# Designing a nanobody against a ribonuclease HI family protein

Our target is a ribonuclease HI family protein from Lactobacillales. The site is a mostly helical surface, where hydrophobic side chains lie among glutamates and glutamines, with a loop alongside.

Here is the target: MLNVNTDAAVKGNPGPAGIGILISGQTIHEQIARPLEGLWDNHQAEFEAILQAMQWLIDHNLTDQMVFLHSDSKTAVDLLHQGTTKNKDFQPYLQAIYELEEYFSYITIDWRSQRHNKGADHLARQALQRARKNK

And here is our starting nanobody: DVQLVESGGGLVQAGGSLGLSCAASGTLNIIGAVGWYRQAPGKQREMVATSVLKSITNYADSAKGRFTISRDNAKNTVYLQMNSLKPEDTAVYYCNYSPSPFSKGGDSYWGQGTQVTVSS

Predicted structure:
């Protein structure tokens, strides 16, 4: 069983961005803070955090177990639960996340409030500061 | 740093088929975008087909229903199957890879190109 927390931090909209990923299990504890290349819409950055967390788990062969992923983006989670959007900028993210779900034996992507996501938020802000200094 | 090498180009009769391949020198990100572009003499380079994963594909109107993009991540290879070829498809075809396709201004990588010539 893995608990995964993701968050994104963006300066402006669009603007420089960083993502934070926390992965916690019985034998694993990973903290990932990544500056993103380019300029990001804040909702797209939240989707990117989810995608990169899922790709990290796939790359590390951690998909044959129960995975519980939480995001504090109500918009991203609601769209993923609805399965569709009229926003052409978000449609590719929904499709990509759904395809990556096929690699997992069991995964959920659910909402969690900011106050219960502070670790991922901290990592995302650290990553954002690095992205701004490098630009 | 990823190098891309296209192959499979050549001379083909109108109505024929041709398969292009693009071999990458390293691992392609699962969520990375791959694509095929073409440039005919005296024209600007144009998109032919792009793909993110297997489920997100885009085709130029001129290619829809005739061309199919695919990829084999185990072989780090991208393909373009071209059917019902027309003389208007004559161009140099280029492979493209974008590691972070959802960003604005992210890096991408290009191959050297392979010539496709469709005779009438």
């Amino acid at each position: 069983m893995l608990n995964v927390n993701t968050d994104a931090a963006v300066k402006g909209n669009p603007g420089p961005a960083g993502i934070g990923i926390l992965i916690s299990g019985q034998t694993i504890h990973e903290q990932i803070a990544r500056p993103l290349e380019g300029l990001w819409d804040n909702h797209q950055a939240e989707f990117e955090a989810i995608l990169q967390a899922m790709q990290w788990l796939i790359d590390h062969n951690l998909t044959d177990q129960m995975v519980f992923l939480h995001s504090d983006s109500k918009t991203a989670v609601d769209l993923l639960h609805q399965g569709t959007t009229k926003n052409k900028d978000f449609q590719p993210y929904l499709q990509a996340i759904y395809e990556l779900e096929e690699y997992f034996s069991y995964i959920t992507i659910d909402w969690r409030s900011q106050r219960h996501n502070k670790g991922a938020d901290h990592l995302a802000r650290q990553a954002l500061q690095r992205a701004r200094k490098n630009k | 740093d990823v190098q891309l090498v296209e192959s499979g180009g050549g001379l083909v009769q109108a109505g024929g088929s041709l398969g292009l391949s693009c071999a990458a020198s390293g691992t392609l990100n699962i969520i990375g975008a791959v694509g095929w572009y073409r440039q005919a003499p005296g024209k600007q380079r144009e998109m032919v087909a792009t793909s993110v994963l297997k489920s997100i594909t885009n085709y130029a109107d001129s290619a829809k229903g005739r061309f199919t993009i695919s990829r084999d991540n185990a072989k780090n290879t991208v393909y373009l199957q071209m059917n019902s070829l027309k003389p208007e498809d004559t161009a140099v075809y280029y492979c493209n890879y974008s590691p972070s396709p959802f960003s604005k201004g992210g890096d991408s990588y290009w191959g050297q190109g392979t010539q496709v010539t469709v005779s009438s």

Every structure and binding effect you meet here is a computational prediction, not a measurement. Numbering runs sequentially along each chain, with no antibody scheme.

At the start, the binder's Ile31, in CDR1, rests on target Leu51 and Leu100. CDR2 gathers around target Glu99, and CDR3 reaches target Trp40 and Tyr93. We build each variant from the best design so far, the incumbent, and its mutations carry forward only if it takes over.

## p.Leu53Lys

With p.Leu53Lys, we likely have a far poorer binder than the incumbent. In CDR2, Leu53 lies against target Ala96 and Glu99; with lysine, no reliable pose emerges. Perhaps a charge is costly to bury here, even beside a glutamate.

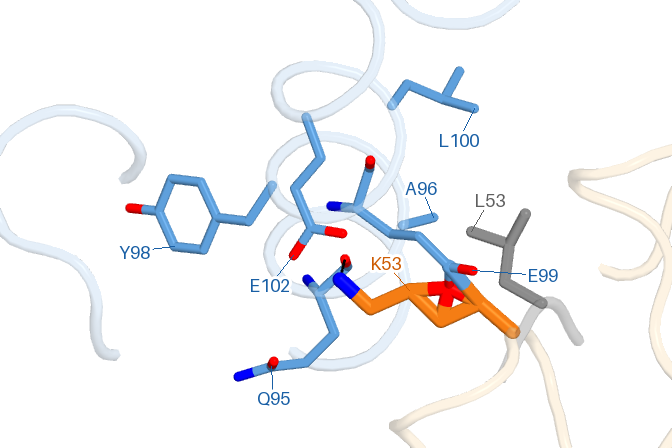
Here is p.Leu53Lys near target Ala96 and Glu99, with the old side chain gray, the new one orange and target residues blue. Here and below, any dashes link polar atoms that lie close in one sampled model; the text counts only contacts that most of the models share.

## p.Ile30His + p.Ser55Thr

The p.Ile30His + p.Ser55Thr variant is predicted to be far less able to bind. In CDR1, Ile30 grazes target Gln55, Ile58, Leu100 and Tyr103, while CDR2's Ser55 hydrogen-bonds to target Glu99. The variant cannot be placed confidently, so we cannot apportion blame.

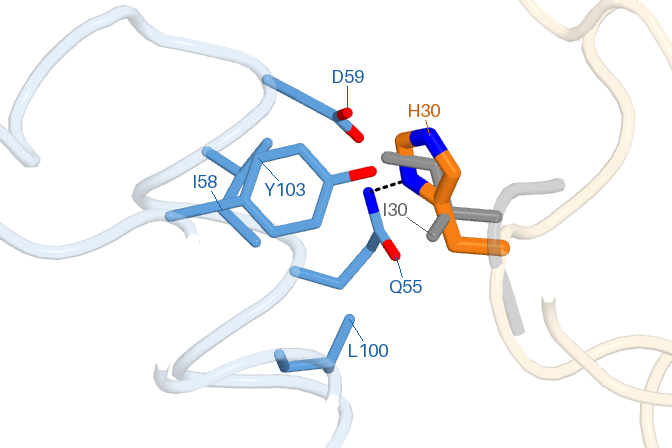
We see p.Ile30His beside target Ile58 and Tyr103.

## p.Ile30Phe + p.Leu53Gly

Introduced into the incumbent, p.Ile30Phe + p.Leu53Gly produces a predicted loss in binding. The pose is uncertain, but glycine removes the side chain that met target Ala96 and Glu99, and a ring at binder position 30 apparently does not compensate.

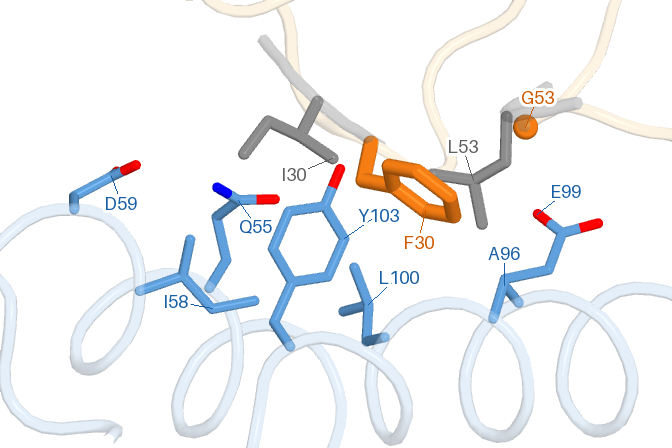
This is p.Ile30Phe + p.Leu53Gly among target Ile58, Ala96 and Leu100.

## p.Leu53Phe + p.Lys54Asn

The pair p.Leu53Phe + p.Lys54Asn is a large computed loss for binding. In CDR2, Lys54 makes a backbone hydrogen bond to target Glu99 and a salt bridge to target Glu102. Losing that charge or enlarging its neighbour could hurt, but we have no dependable pose to check.

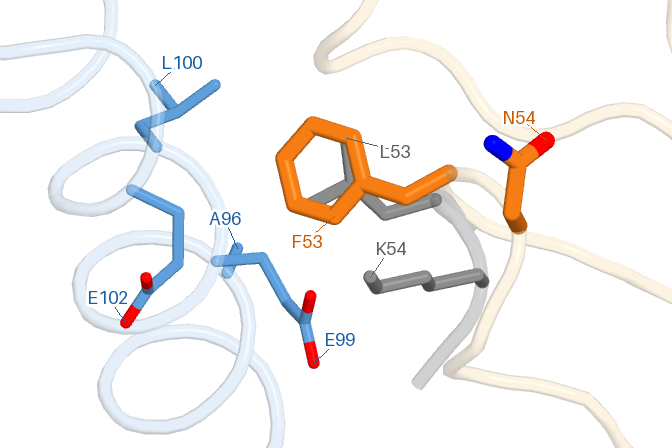
Target Glu99 and Glu102 accompany p.Leu53Phe + p.Lys54Asn.

## p.Ile31Lys + p.Phe102Glu

With p.Ile31Lys + p.Phe102Glu, we expect a far poorer binder. Binder Ile31 sits on leucines, and CDR3's Phe102 nestles against target Trp40, Leu51, Pro92 and Tyr93. Charges plausibly suit neither hydrophobic patch, and the variant finds no convincing position.

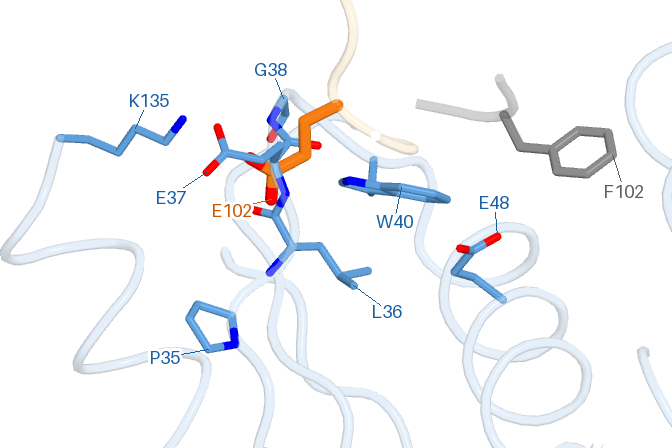
Laid onto the earlier pose, the variant shows p.Phe102Glu near target Trp40 and Glu48.

## p.Ile30Leu + p.Lys104Arg

The p.Ile30Leu + p.Lys104Arg variant is predicted to bind better. Where isoleucine only grazed, binder Leu30 settles against target Gln55, Ile58, Leu100 and Tyr103. In CDR3, Arg104 keeps lysine's backbone hydrogen bond to target Leu39 and adds packing there. Either closer fit may help, and both mutations enter the new incumbent.

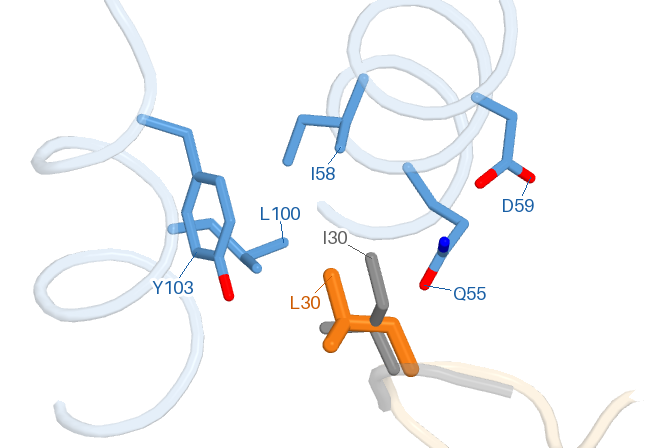
Here p.Ile30Leu faces target Ile58, Leu100 and Tyr103.

## p.Phe102Ile + p.Ser103Thr

Adding p.Phe102Ile + p.Ser103Thr produces a large modelled loss in binding. Both original residues lean on target Trp40, and the phenylalanine also meets target Pro92 and Tyr93. Isoleucine may cover that surface poorly, though the new pose is unresolved.

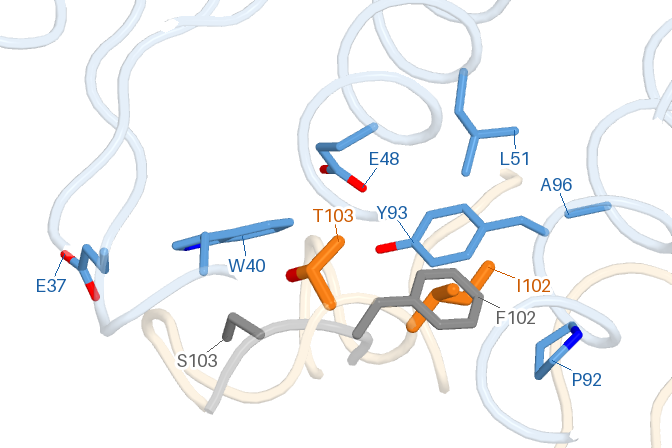
We see p.Phe102Ile + p.Ser103Thr by target Trp40 and Tyr93.

## p.Lys54Tyr + p.Phe102Tyr

Together, p.Lys54Tyr + p.Phe102Tyr is a large predicted loss for binding. Binder Lys54 lay along target Glu99, and binder Phe102 against target Trp40, Pro92 and Tyr93. A bulky ring at the first site or a buried hydroxyl at the second might be responsible; no trustworthy pose tells us.

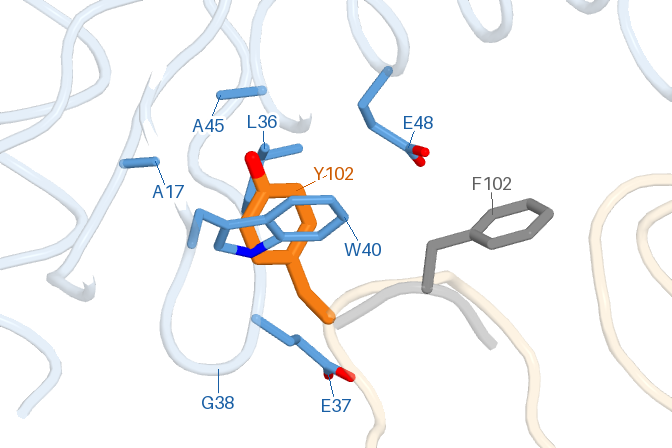
Overlaid on the earlier pose, the variant shows p.Phe102Tyr near target Trp40 and Glu48.

## p.Ser103Tyr + p.Arg104Ser

With p.Ser103Tyr + p.Arg104Ser, the binder is expected to be far poorer. Its new tyrosine keeps target Trp40 and adds target Glu37, but its Ser104 loses the backbone bond to target Leu39. Contacts rearrange elsewhere too, with binder Phe102 leaving target Trp40. Notice that an added contact guarantees nothing.

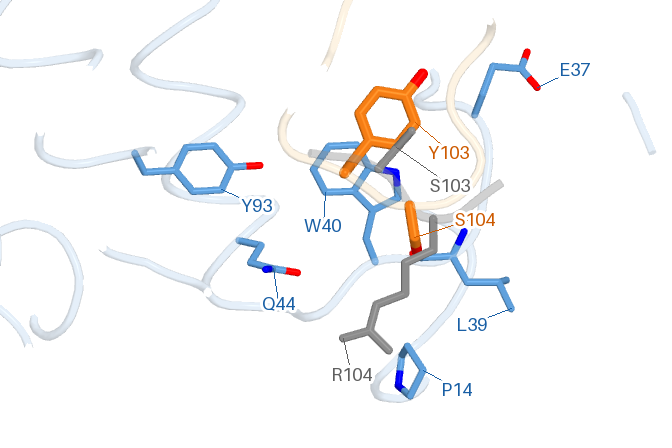
This is p.Ser103Tyr + p.Arg104Ser beside target Glu37, Leu39 and Trp40.

## p.Ser103Gly

The p.Ser103Gly variant is predicted to bind better. Serine rested on target Trp40, whereas glycine only brushes target Leu39 and Trp40, so contacts don't explain the gain. Glycine may let CDR3 bend more comfortably. This becomes the incumbent.

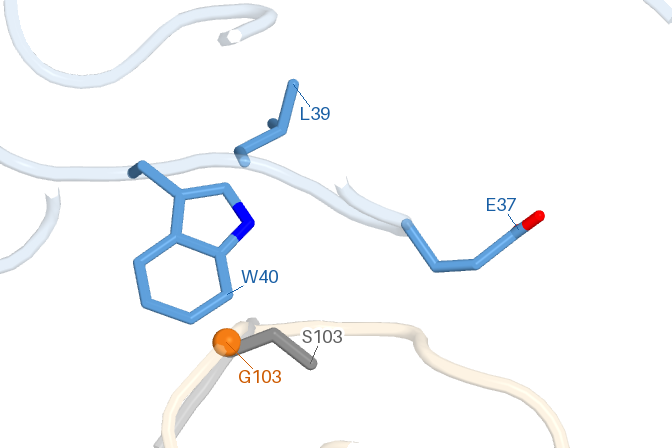
Target Leu39 and Trp40 appear beside p.Ser103Gly.

## p.Ile31Gly + p.Arg104Pro

Introducing p.Ile31Gly + p.Arg104Pro produces a large computed loss in binding. Binder Gly31 keeps a backbone hydrogen bond to target Gln55 but gives up packing against target Leu51, Gln52, Gln55 and Leu100. Proline touches target Leu39 and Trp40, yet the backbone bond to Leu39 goes, perhaps because proline lacks an amide hydrogen.

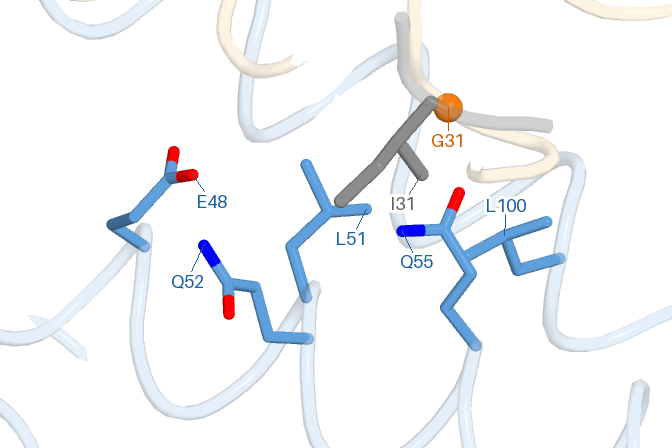
Here p.Ile31Gly faces target Leu51, Gln55 and Leu100.

## p.Asn29Ser + p.Ser100Gly

The pair p.Asn29Ser + p.Ser100Gly is a predicted gain for binding. CDR1's position 29 skims target Gln55 before and after, while CDR3's position 100 loses a faint touch on target Gln52. The effect seems indirect: the pose shifts, some contacts lapse, and binder Arg104 gains packing on target Trp40 and a salt bridge to target Glu48. We carry both mutations forward.

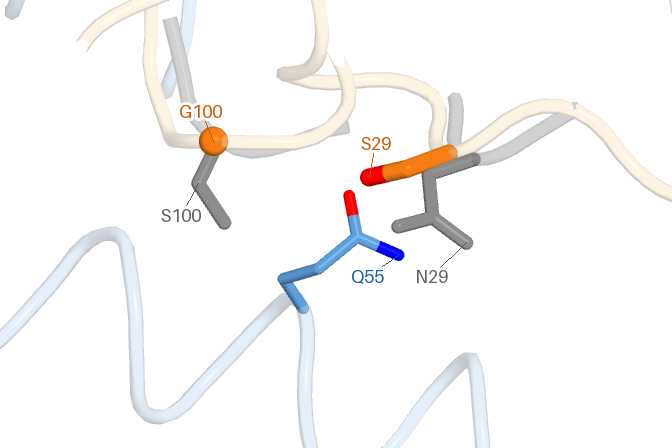
We see p.Asn29Ser + p.Ser100Gly and target Gln55, with the old binder laid onto the new pose.

## p.Leu28Ile + p.Arg104Lys

With p.Leu28Ile + p.Arg104Lys, we expect a poorer binder. CDR1's position 28 makes no lasting contact either way, but Lys104 loses arginine's hold on target Trp40 and Glu48. Arginine's flat, charged tip may serve both partners in a way lysine's cannot.

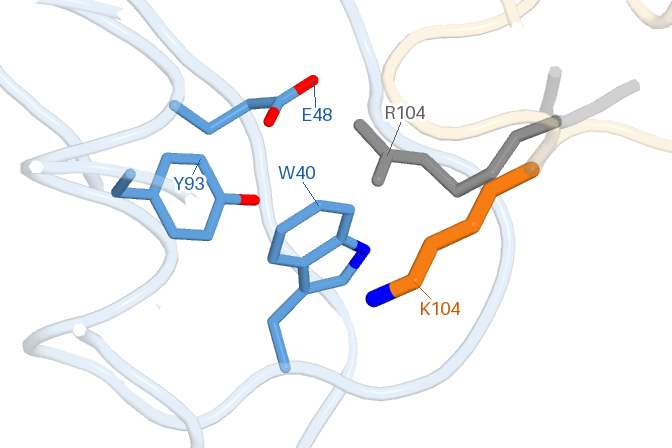
This is p.Arg104Lys near target Trp40 and Glu48.

## p.Leu30Phe + p.Arg104Ser

The p.Leu30Phe + p.Arg104Ser variant is modelled as far less able to bind. In a shifted pose, binder Phe30 keeps leucine's partners and adds target Gln55. Serine, short and neutral, engages neither target Trp40 nor Glu48, which seems the likelier cost.

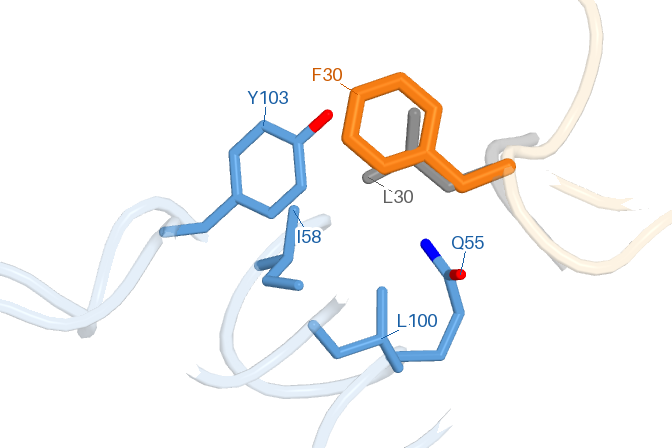
Target Gln55, Ile58 and Tyr103 accompany p.Leu30Phe.

## p.Pro101Leu + p.Gly105Tyr

In the incumbent's CDR3, p.Pro101Leu + p.Gly105Tyr produces a large predicted loss in binding. Leucine trades proline's contact with target Gln52 for target Glu48, Leu51 and Tyr93. Where glycine skimmed target Glu37, tyrosine covers target Glu37 and Trp40 and hydrogen-bonds to target Glu48. But binder Arg104 loses its salt bridge and binder Phe102 leaves target Leu51, so the newcomers may displace better contacts.

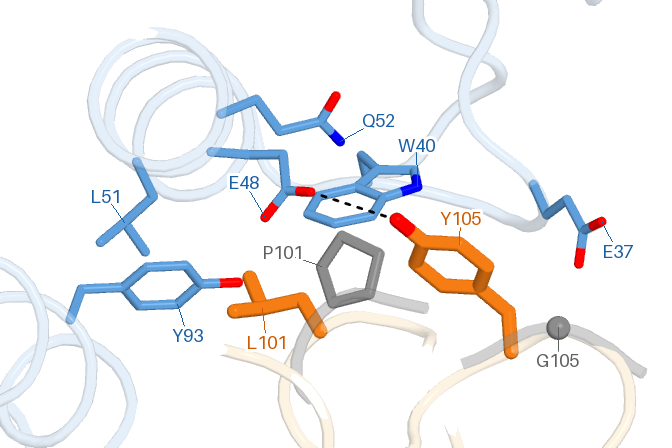
Here is p.Pro101Leu + p.Gly105Tyr among target Trp40, Glu48 and Leu51.

## p.Leu30Ile + p.Arg104Lys

The double reversion p.Leu30Ile + p.Arg104Lys is a large computed loss for binding. The leucine met target Ile58, Leu100 and Tyr103, and the arginine target Trp40 and Glu48. Now no pose is convincing. Hydrophobicity and charge are preserved, so shape probably matters.

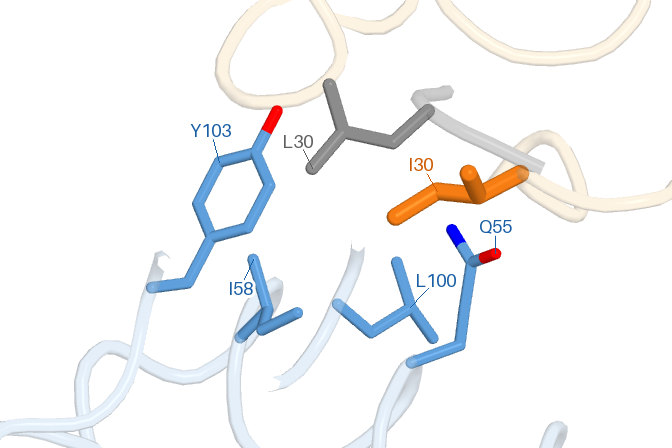
We see p.Leu30Ile beside target Ile58, Leu100 and Tyr103.

## p.Ser55Thr + p.Phe102Trp

With p.Ser55Thr + p.Phe102Trp, predicted binding is on par with the incumbent, which stays. Threonine keeps serine's hydrogen bonds to target Glu99. Tryptophan keeps phenylalanine's contacts with target Leu51, Pro92, Tyr93 and Ala96 and hydrogen-bonds to target Glu48, while binder Arg104 loses its salt bridge there. Those changes may cancel.

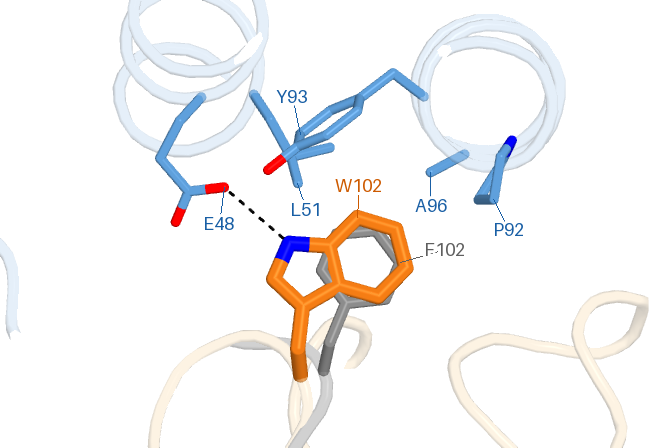
This is p.Phe102Trp near target Glu48, Leu51 and Tyr93.

## p.Ser29Leu

The p.Ser29Leu variant is expected to be far less able to bind. Binder Ser29 hardly reaches target Gln55, and the variant has no reliable pose, so contacts offer no explanation. Leucine might disturb the shape of CDR1.

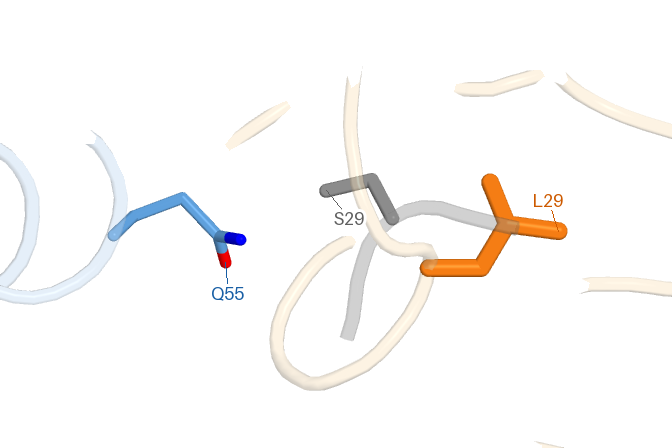
Target Gln55 appears beside p.Ser29Leu.

## p.Asn29Ser + p.Ile30Leu + p.Ser100Gly + p.Ser103Gly + p.Lys104Arg

These mutations make our overall best design, predicted to bind far better than the start, with a confidently modelled interface.

Here is its sequence: DVQLVESGGGLVQAGGSLGLSCAASGTLSLIGAVGWYRQAPGKQREMVATSVLKSITNYADSAKGRFTISRDNAKNTVYLQMNSLKPEDTAVYYCNYSPGPFGRGGDSYWGQGTQVTVSS

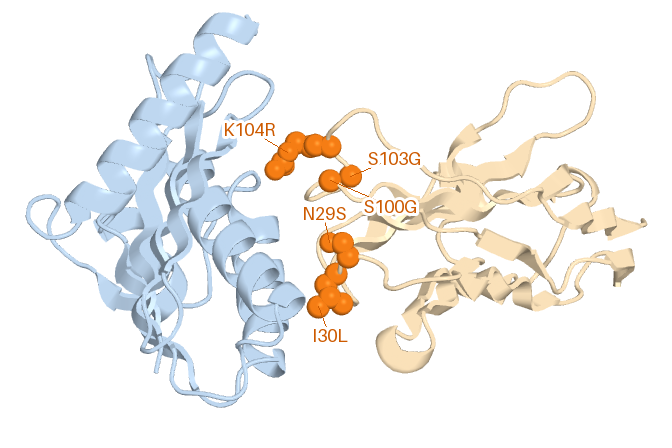
The whole complex shows the target in pale blue, the binder in pale orange and the changed side chains as orange spheres.

So what does this target want? In CDR1, the predictions favor aliphatic side chains: Leu30 against target Ile58, Leu100 and Tyr103, and Ile31 against target Leu51, Gln55 and Leu100. In CDR2, they favor hydrophobic Leu53 and Ile56 around target Ala96, with Lys54's backbone and a small hydroxyl residue at 55 hydrogen-bonding to target Glu99. The binder's framework adds a hydrogen bond from Asn73 to target Tyr103.

In CDR3, they favor phenylalanine at 102, or apparently tryptophan, over target Leu51, Pro92, Tyr93 and Ala96, and arginine at 104 to meet target Trp40 and Glu48. Around these anchors, they favor small binder residues: Ser29, Gly100 and Gly103, of which only the last was introduced alone.

They disfavor charging or stripping the hydrophobic anchors, replacing that arginine, and putting bulky residues beside the anchors, even when contacts are added. Most of those warnings come from paired mutations, so hold each lightly.